Recognition of an Hpt domain by a nanobody

A mostly helical surface that mixes hydrocarbon with charged and polar groups poses a double problem: a binder must cover the oily side chains closely without leaving the polar ones short of partners. The target here, an Hpt domain-containing protein from Lachnospiraceae, offered such a surface to a nanobody. Every structure and binding outcome below was computed, and none was measured.

Target sequence: MGVFIDKLEAYGADTEVGLARFAGDEGLYERCFYMLIDDENFATLQEAVAAKKYDEAFSAAHALKGVVGNLELAPLYQAVSVAVESLRASKLDNIEAEVAKVAEEYEKIKAL

Starting nanobody: QVQLVEYGGGSVQAGGYLRLSCVASGSTSSILLMGWYRQAPGKERELVASITSRGITAYADSVKGRFTISRDNAKNTVYLQMNSLKPEDTAVYYCAALALDGIIVLYWGQGTQVTVSS

Backbone model:
């Protein structure tokens, strides 16, 4: 088990499921992680919520949810999913707090 | 669905060269990365080289400087140029493609034998 997988496990990722998706190839998992983790979607989500552009916020959050789900990044996936469902339902009372939680989890992912 | 077919395997003497090709068909627009893995008898399958859709390459330490991966996007084909071959390079070489079409799926070819004799 390599350093990357150890860091993901410490974060709380579901690395057993993630590794299985990549045929047990830790290096492929790591390369896919860096290919798919993209500041653009997260930055767009933050900016759109701050500007109250909720259609754009939904699109960015939905894209981010897909990426983090495929990488089995469970804590970030959970936080993004909450924001996605609030945006889908136009239940915006707590959206700033929900995106702040996404930001918190995303920063942990960037530190890996 | 993605289908992969390998070409170019064979037998050569040590110090020789071979060029493998892998042609992808099907849902090729979903491919993020293609690469070559190899498996010698009694050993686990290992990465040899990979290349992303943007052209970023990675190599196993054991082949750096000897093998070169490249791609032809118009033909949906990746190549592995194998120079300065050693008996230790003897293995079945498998083409692989990592695709994202809603979910991540890793596709494999049937494999092609490379044999390097001393």
């Amino acid at each position: 088990m390599g350093v990357f997988i150890d860091k993901l496990e410490a974060y709380g990722a579901d690395t057993e499921v993630g590794l299985a998706r990549f045929a047990g190839d830790e290096g492929l998992y790591e390369r896919c992680f860096y290919m798919l983790i993209d500041d653009e979607n997260f930055a767009t989500l933050q900016e759109a919520v701050a500007a109250k552009k909720y259609d754009e916020a939904f699109s960015a959050a939905h894209a981010l949810k897909g990426v983090v789900g495929n990488l089995e990044l469970a804590p970030l996936y959970q936080a993004v999913s909450v924001a996605v469902e609030s945006l889908r339902a136009s239940k915006l009372d707590n959206i700033e707090a929900e995106v702040a939680k996404v930001a918190e989890e995303y920063e942990k992912i960037k530190a890996l | 669905q993605v289908q992969l077919v390998e070409y170019g395997g064979g037998s050569v003497q040590a110090g020789g060269y071979l060029r493998l090709s892998c042609v992808a068909s099907g849902s090729t627009s979903s491919i993020l990365l293609m690469g070559w893995y190899r498996q010698a008898p009694g050993k686990e399958r290992e990465l040899v080289a990979s290349i992303t859709s943007r052209g970023i390459t990675a190599y196993a330490d054991s082949v750096k400087g000897r093998f070169t991966i490249s791609r032809d996007n118009a033909k949906n084909t990746v190549y592995l140029q194998m120079n300065s071959l050693k008996p230790e390079d003897t293995a079945v070489y498998y083409c692989a493609a990592l695709a994202l079409d809603g979910i991540i799926v890793l596709y494999w070819g049937q494999g092609t034998q490379v044999t390097v004799s001393s």

Residues are numbered sequentially along each chain, not by an antibody scheme. In the starting model, the nanobody's CDR3 loop lay against target R21, F22, L28, C32, L36 and N70. CDR1 met target L28 and M35, CDR2 met target R31 and M35, and framework Y37 hydrogen-bonded to target D25. Each round mutated the nanobody's parent sequence, meaning the best design so far, which was replaced only when a variant outranked it.

Round 1. The variant with S to E at position 50, L to Y at position 98 and I to T at position 104 showed a large predicted loss in affinity. In the parent, S50 of CDR2 hydrogen-bonded to target R31. In CDR3, L98 packed against target F22, L28 and C32, and I104 against target R21, F22 and N70. The variant could not be placed reliably, and no single mutation could be blamed.

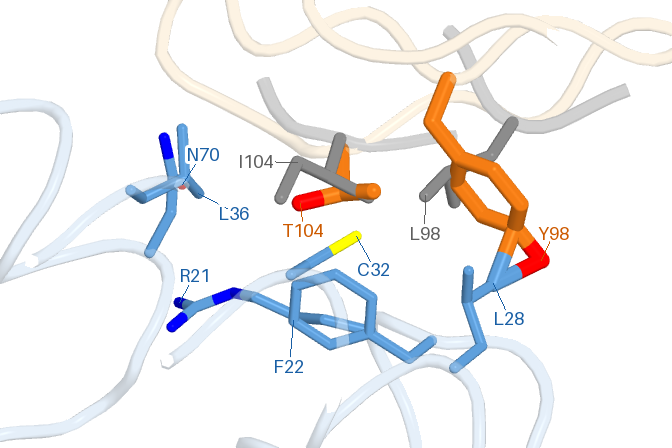
I104T and L98Y near target F22, L28, C32 and N70, with old side chains gray, new ones orange and target residues blue. These views use one predicted model apiece and draw its polar contacts as dashes; a bond that most other predictions lack is treated as absent in the text.

Round 2. With I to D at position 103, affinity was estimated to be lower than the parent's. This CDR3 isoleucine had only grazed target R21 and N70. Aspartate kept the slight touch on N70 but formed no salt bridge with R21, and nanobody L106 lost its packing against target L28. The new charge may have shifted the loop.

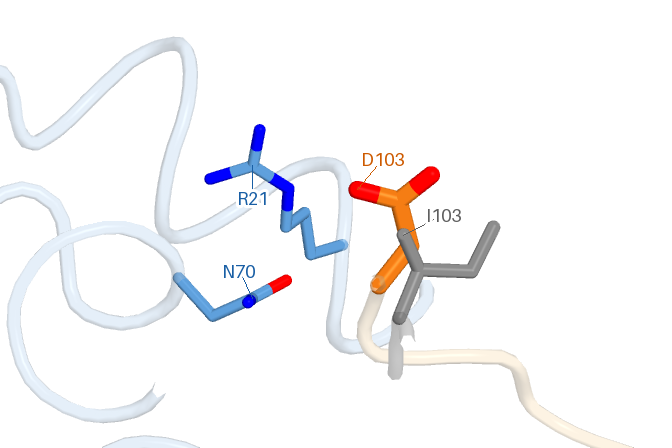
I103D beside target R21 and N70.

Round 3. Combining T to S at position 52, L to W at position 98 and L to A at position 106 sharply lowered predicted affinity. T52 had rested on target M35 and L106 on target L28. Shortening both while enlarging residue 98 could have opened gaps and caused crowding at once, but no dependable pose emerged to show this.

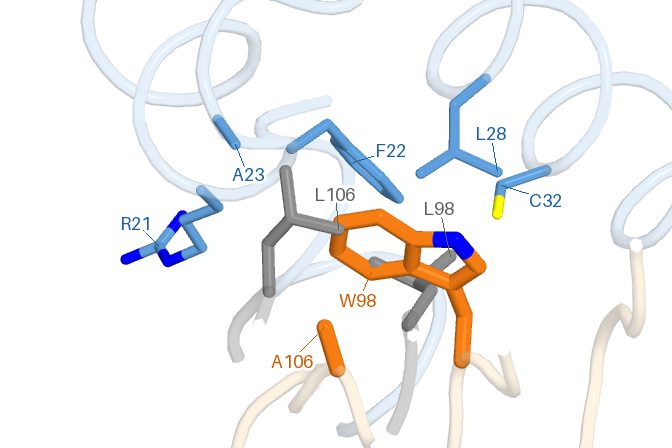
L98W and L106A near target F22, L28 and C32.

Round 4. The variant with L to Y at position 98 alone was predicted to be a far worse binder than the parent. Leucine had fitted among target F22, L28 and C32, whereas tyrosine yielded no convincing complex. A rigid ring with a polar tip probably suited this nonpolar patch poorly, and this mutation by itself could have accounted for round 1.

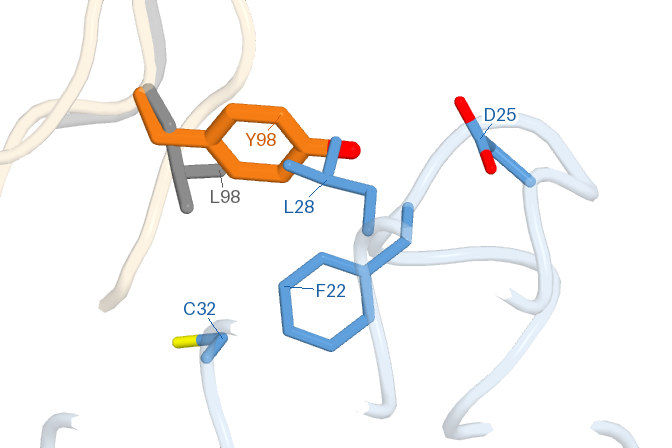
L98Y overlaid on the parent pose, near target F22, L28 and C32.

Round 5. Incorporating I to F at position 104 was predicted to reduce affinity greatly. Besides its side-chain packing, I104 had made a backbone hydrogen bond to target N70. Phenylalanine left the binding mode unresolved despite being hydrophobic too, which suggested that shape mattered here.

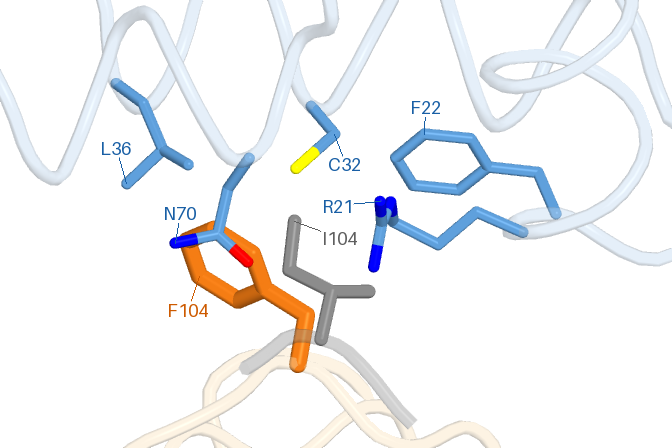
I104F overlaid on the parent pose, near target R21, F22 and N70.

Round 6. With S to N at position 50, L to Q at position 98 and I to W at position 104, the modelled interaction was severely weakened. No trustworthy pose remained. Glutamine brought an amide to a hydrocarbon patch, tryptophan added bulk, and asparagine altered a partner of target R31, but their effects could not be separated.

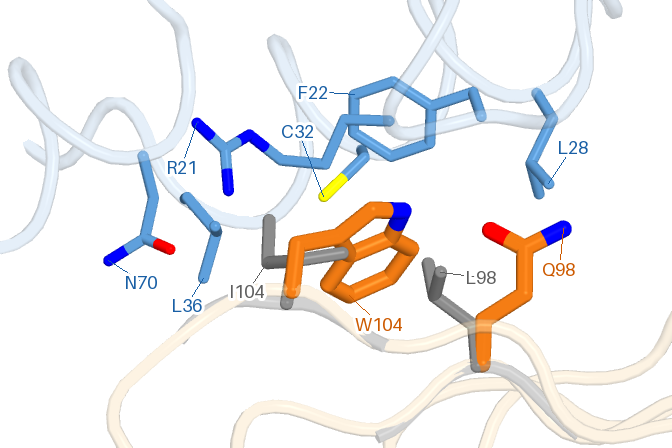
I104W and L98Q overlaid on the parent pose, near target F22, L28, C32 and N70.

Round 7. The variant with S to F at position 29 showed a large computed loss in affinity. This CDR1 serine had no steady contact with the target, yet the variant could not be positioned with confidence. The contacts did not explain the result, although a change in loop conformation was conceivable.

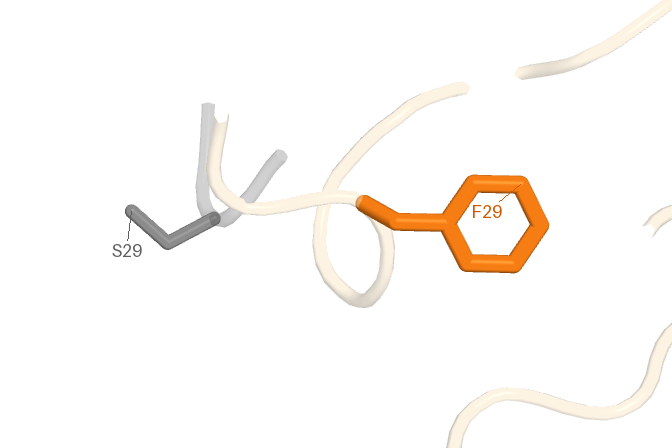
S29F overlaid on the parent pose, with no target residue close enough to draw.

Round 8. For I to E at position 104, estimated affinity was far below the parent's. Glutamate might in principle have paired with target R21, but no settled complex appeared. Burying a carboxylate beside target F22, in place of isoleucine's hydrocarbon, would probably have been costly.

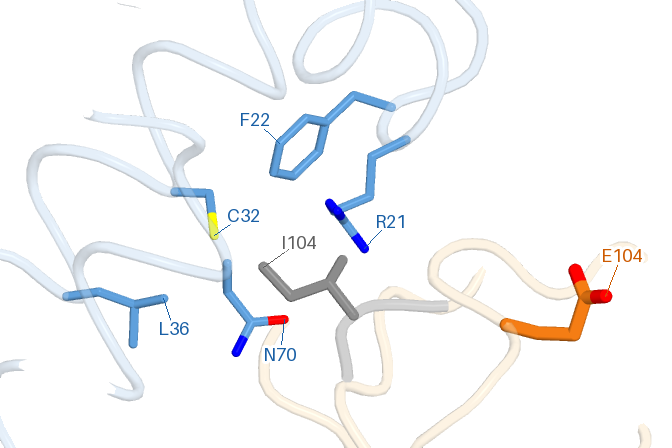
I104E overlaid on the parent pose, near target R21, F22 and N70.

Round 9. Mutating I to H at position 104 lowered predicted affinity steeply. The packing against target R21, F22 and N70 gave way to an uncertain pose. With phenylalanine, glutamate and histidine each disfavored alone, the site appeared to need a compact aliphatic side chain.

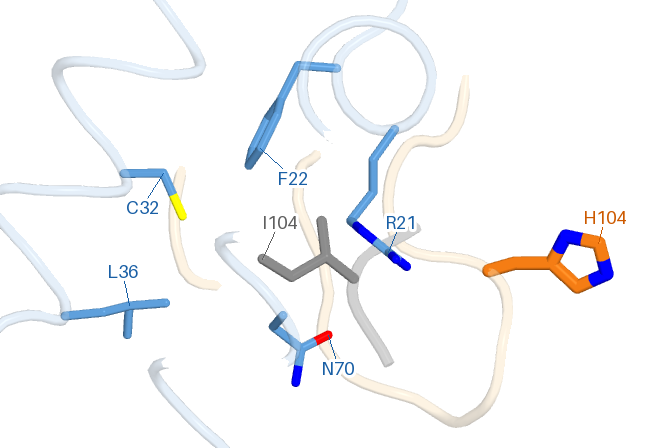
I104H overlaid on the parent pose, near target R21, F22 and N70.

Round 10. The variant with L to A at position 33 was modelled as a much worse binder than the parent. This CDR1 leucine had bridged target L28 and M35, and no reliable pose survived its truncation. A methyl group was presumably too short to cover that hydrophobic surface.

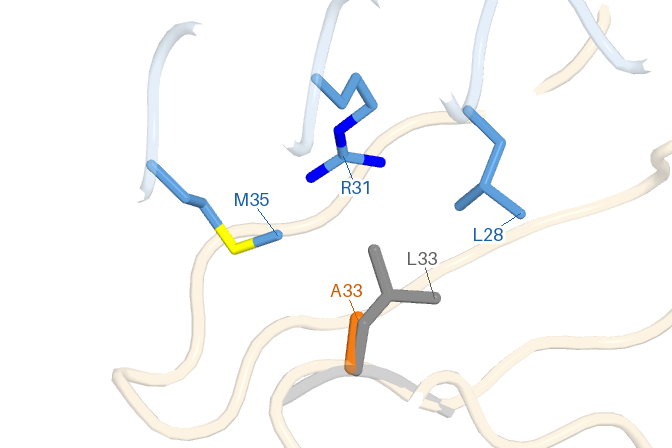
L33A overlaid on the parent pose, near target L28, R31 and M35.

Round 11. Incorporating L to F at position 33, L to P at position 100 and I to Y at position 104 was predicted to reduce affinity drastically. L100 of CDR3 had packed against target L36, and the variant's placement was indeterminate. Proline restricts the backbone, but another ring at position 104 might have sufficed to cause the loss.

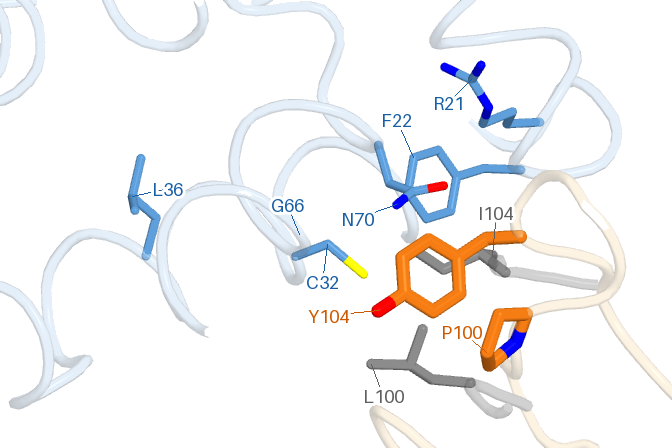
I104Y and L100P near target F22, L36 and N70.

Round 12. With L to T at position 106, the computed interaction was greatly weakened. Leucine had packed against target L28, while threonine gave no credible pose. Being shorter and more polar, it probably could not maintain that hydrophobic contact.

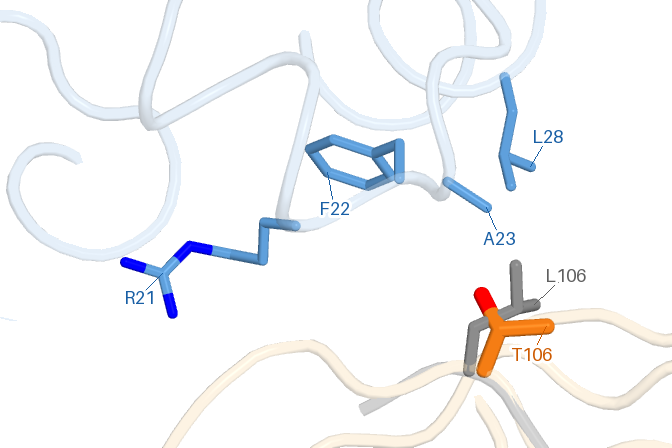
L106T overlaid on the parent pose, near target F22 and L28.

Round 13. The variant with L to F at position 100 showed a predicted gain in affinity. Where leucine had reached only target L36, phenylalanine also packed against target V67 and N70, and nanobody L32 gained contact with target M35. The ring apparently filled space that leucine had left open. This variant became the parent sequence.

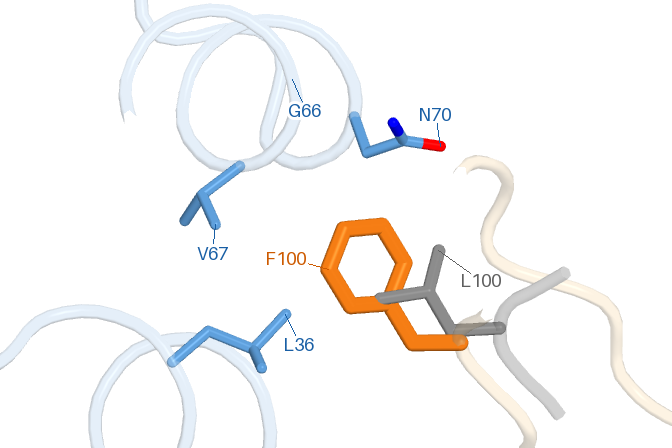
L100F among target L36, G66, V67 and N70.

Round 14. With I to S at position 56, A to D at position 58 and I to L at position 103, estimated affinity was higher than the parent's. A58 had by then only brushed target R31, whereas D58 formed a salt bridge with it. S56 kept the backbone hydrogen bond to R31, and L103 still only skimmed target N70. The charge pair was the likeliest cause, though it was not tested alone. All three mutations were carried forward.

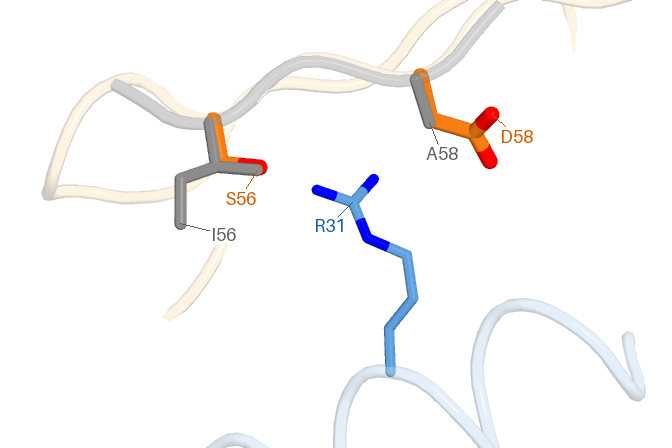
A58D and I56S beside target R31.

Round 15. Combining L to I at position 32, S to R at position 56 and G to R at position 102 lowered predicted affinity substantially. I32 still met target M35 but no longer L36. R56 lost the backbone bond to target R31, while R102 kept its backbone bond to target N70. Elsewhere, S50 lost its hydrogen bond to target R31, and F100 its packing on target N70. Repulsion between R56 and target R31 was one possible contributor.

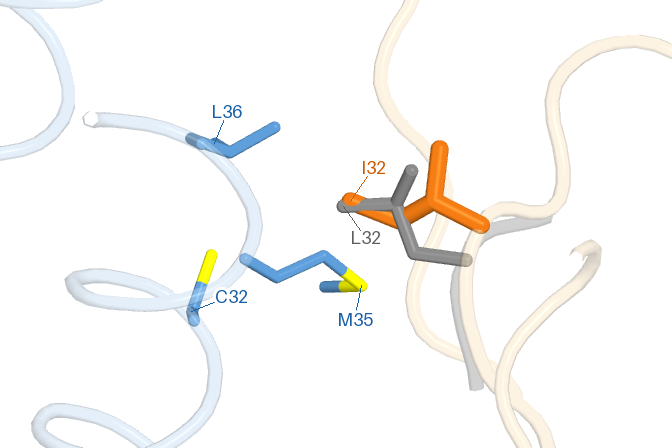
L32I near target C32, M35 and L36.

Round 16. The variant with S to Y at position 50, S to Q at position 56 and F to L at position 100 was predicted to be a far worse binder than the parent. It had no well-defined pose. The return to leucine undid the mutation of round 13, and the larger CDR2 side chains may have crowded target R31.

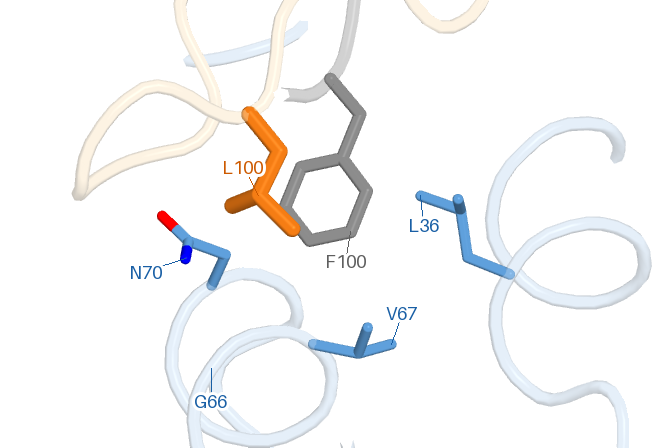
F100L among target L36, G66, V67 and N70.

Round 17. Incorporating R to K at position 54, A to S at position 99 and L to N at position 103 was predicted to boost affinity. Positions 54 and 99 had no steady target contact before or after, and position 103 still only grazed target N70. Framework Y37 gained packing against target D25, but the contacts offered no clear explanation. All three mutations entered the parent sequence.

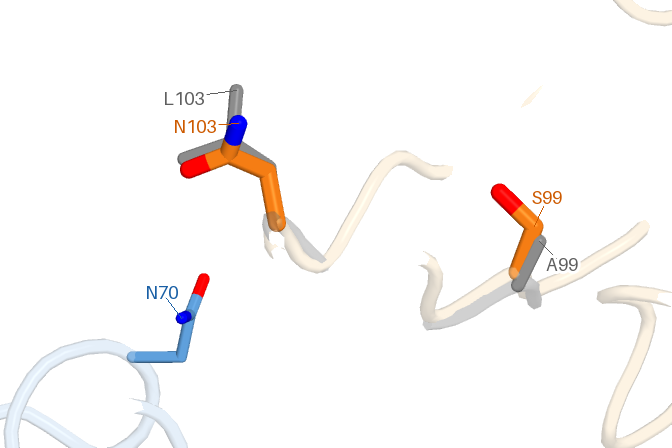
L103N and A99S, with target N70.

Round 18. With F to Y at position 100, the modelled interaction was strengthened. Tyrosine preserved the packing against target L36, V67 and N70 and added a hydrogen bond to the backbone of V67. The ring seemed to hold the new hydroxyl where a partner was available. This mutation was retained.

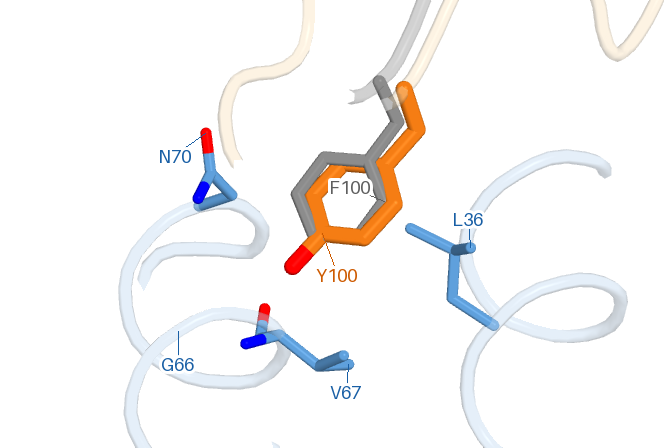
F100Y among target L36, G66, V67 and N70.

Round 19. The variant with L to Y at position 32, N to P at position 103 and L to Y at position 106 showed a large predicted loss in affinity. In the parent, L32 lay on target M35 and L36, and L106 on target F22 and L28. No secure pose was found. Either tyrosine could have been too bulky, or proline could have distorted CDR3.

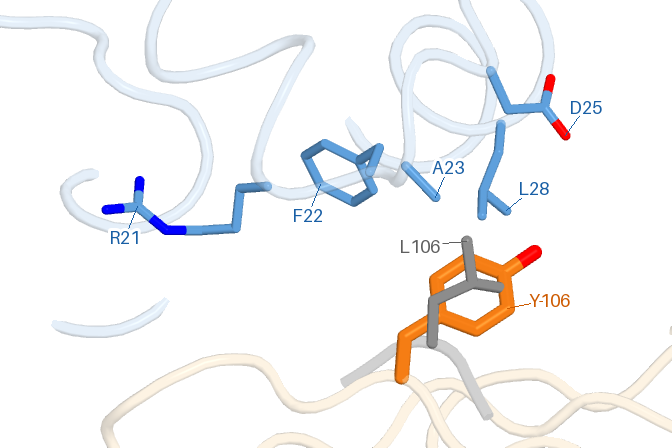
L106Y near target R21, F22 and L28.

The best design was that of round 18, which had a confidently modelled interface and was predicted to bind far better than the start. It carried K54, S56, D58, S99, Y100 and N103.

Final nanobody: QVQLVEYGGGSVQAGGYLRLSCVASGSTSSILLMGWYRQAPGKERELVASITSKGSTDYADSVKGRFTISRDNAKNTVYLQMNSLKPEDTAVYYCAALSYDGNIVLYWGQGTQVTVSS

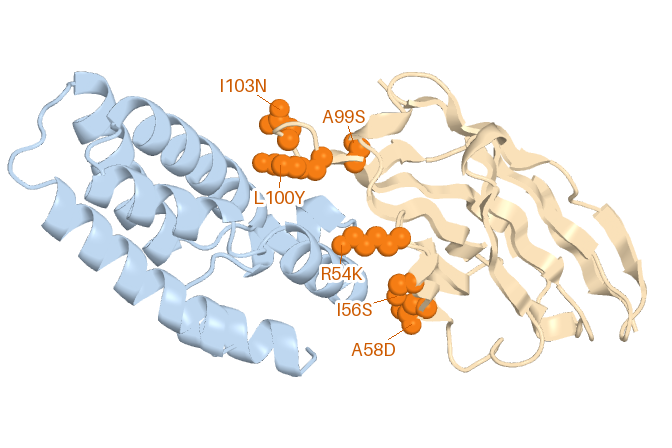
The final complex, with the target pale blue, the nanobody pale orange and side chains that differ from the start as orange spheres.

The predictions favored an aliphatic core on the nanobody, with L33, L98, I104 and L106 covering target F22, L28, C32 and their neighbors, and L32 and T52 resting on target M35. At position 100 they favored an aromatic ring, best of all tyrosine, against target L36, V67 and N70. The preferred design paired target R31 with a small hydroxyl side chain at 50 and a carboxylate at 58, target D25 with Y37, and target N70 with the backbone at 102 and 104. The models argued against rings at 98 or 104, charge at 104, shorter side chains at 33 or 106, aspartate at 103 and phenylalanine at 29.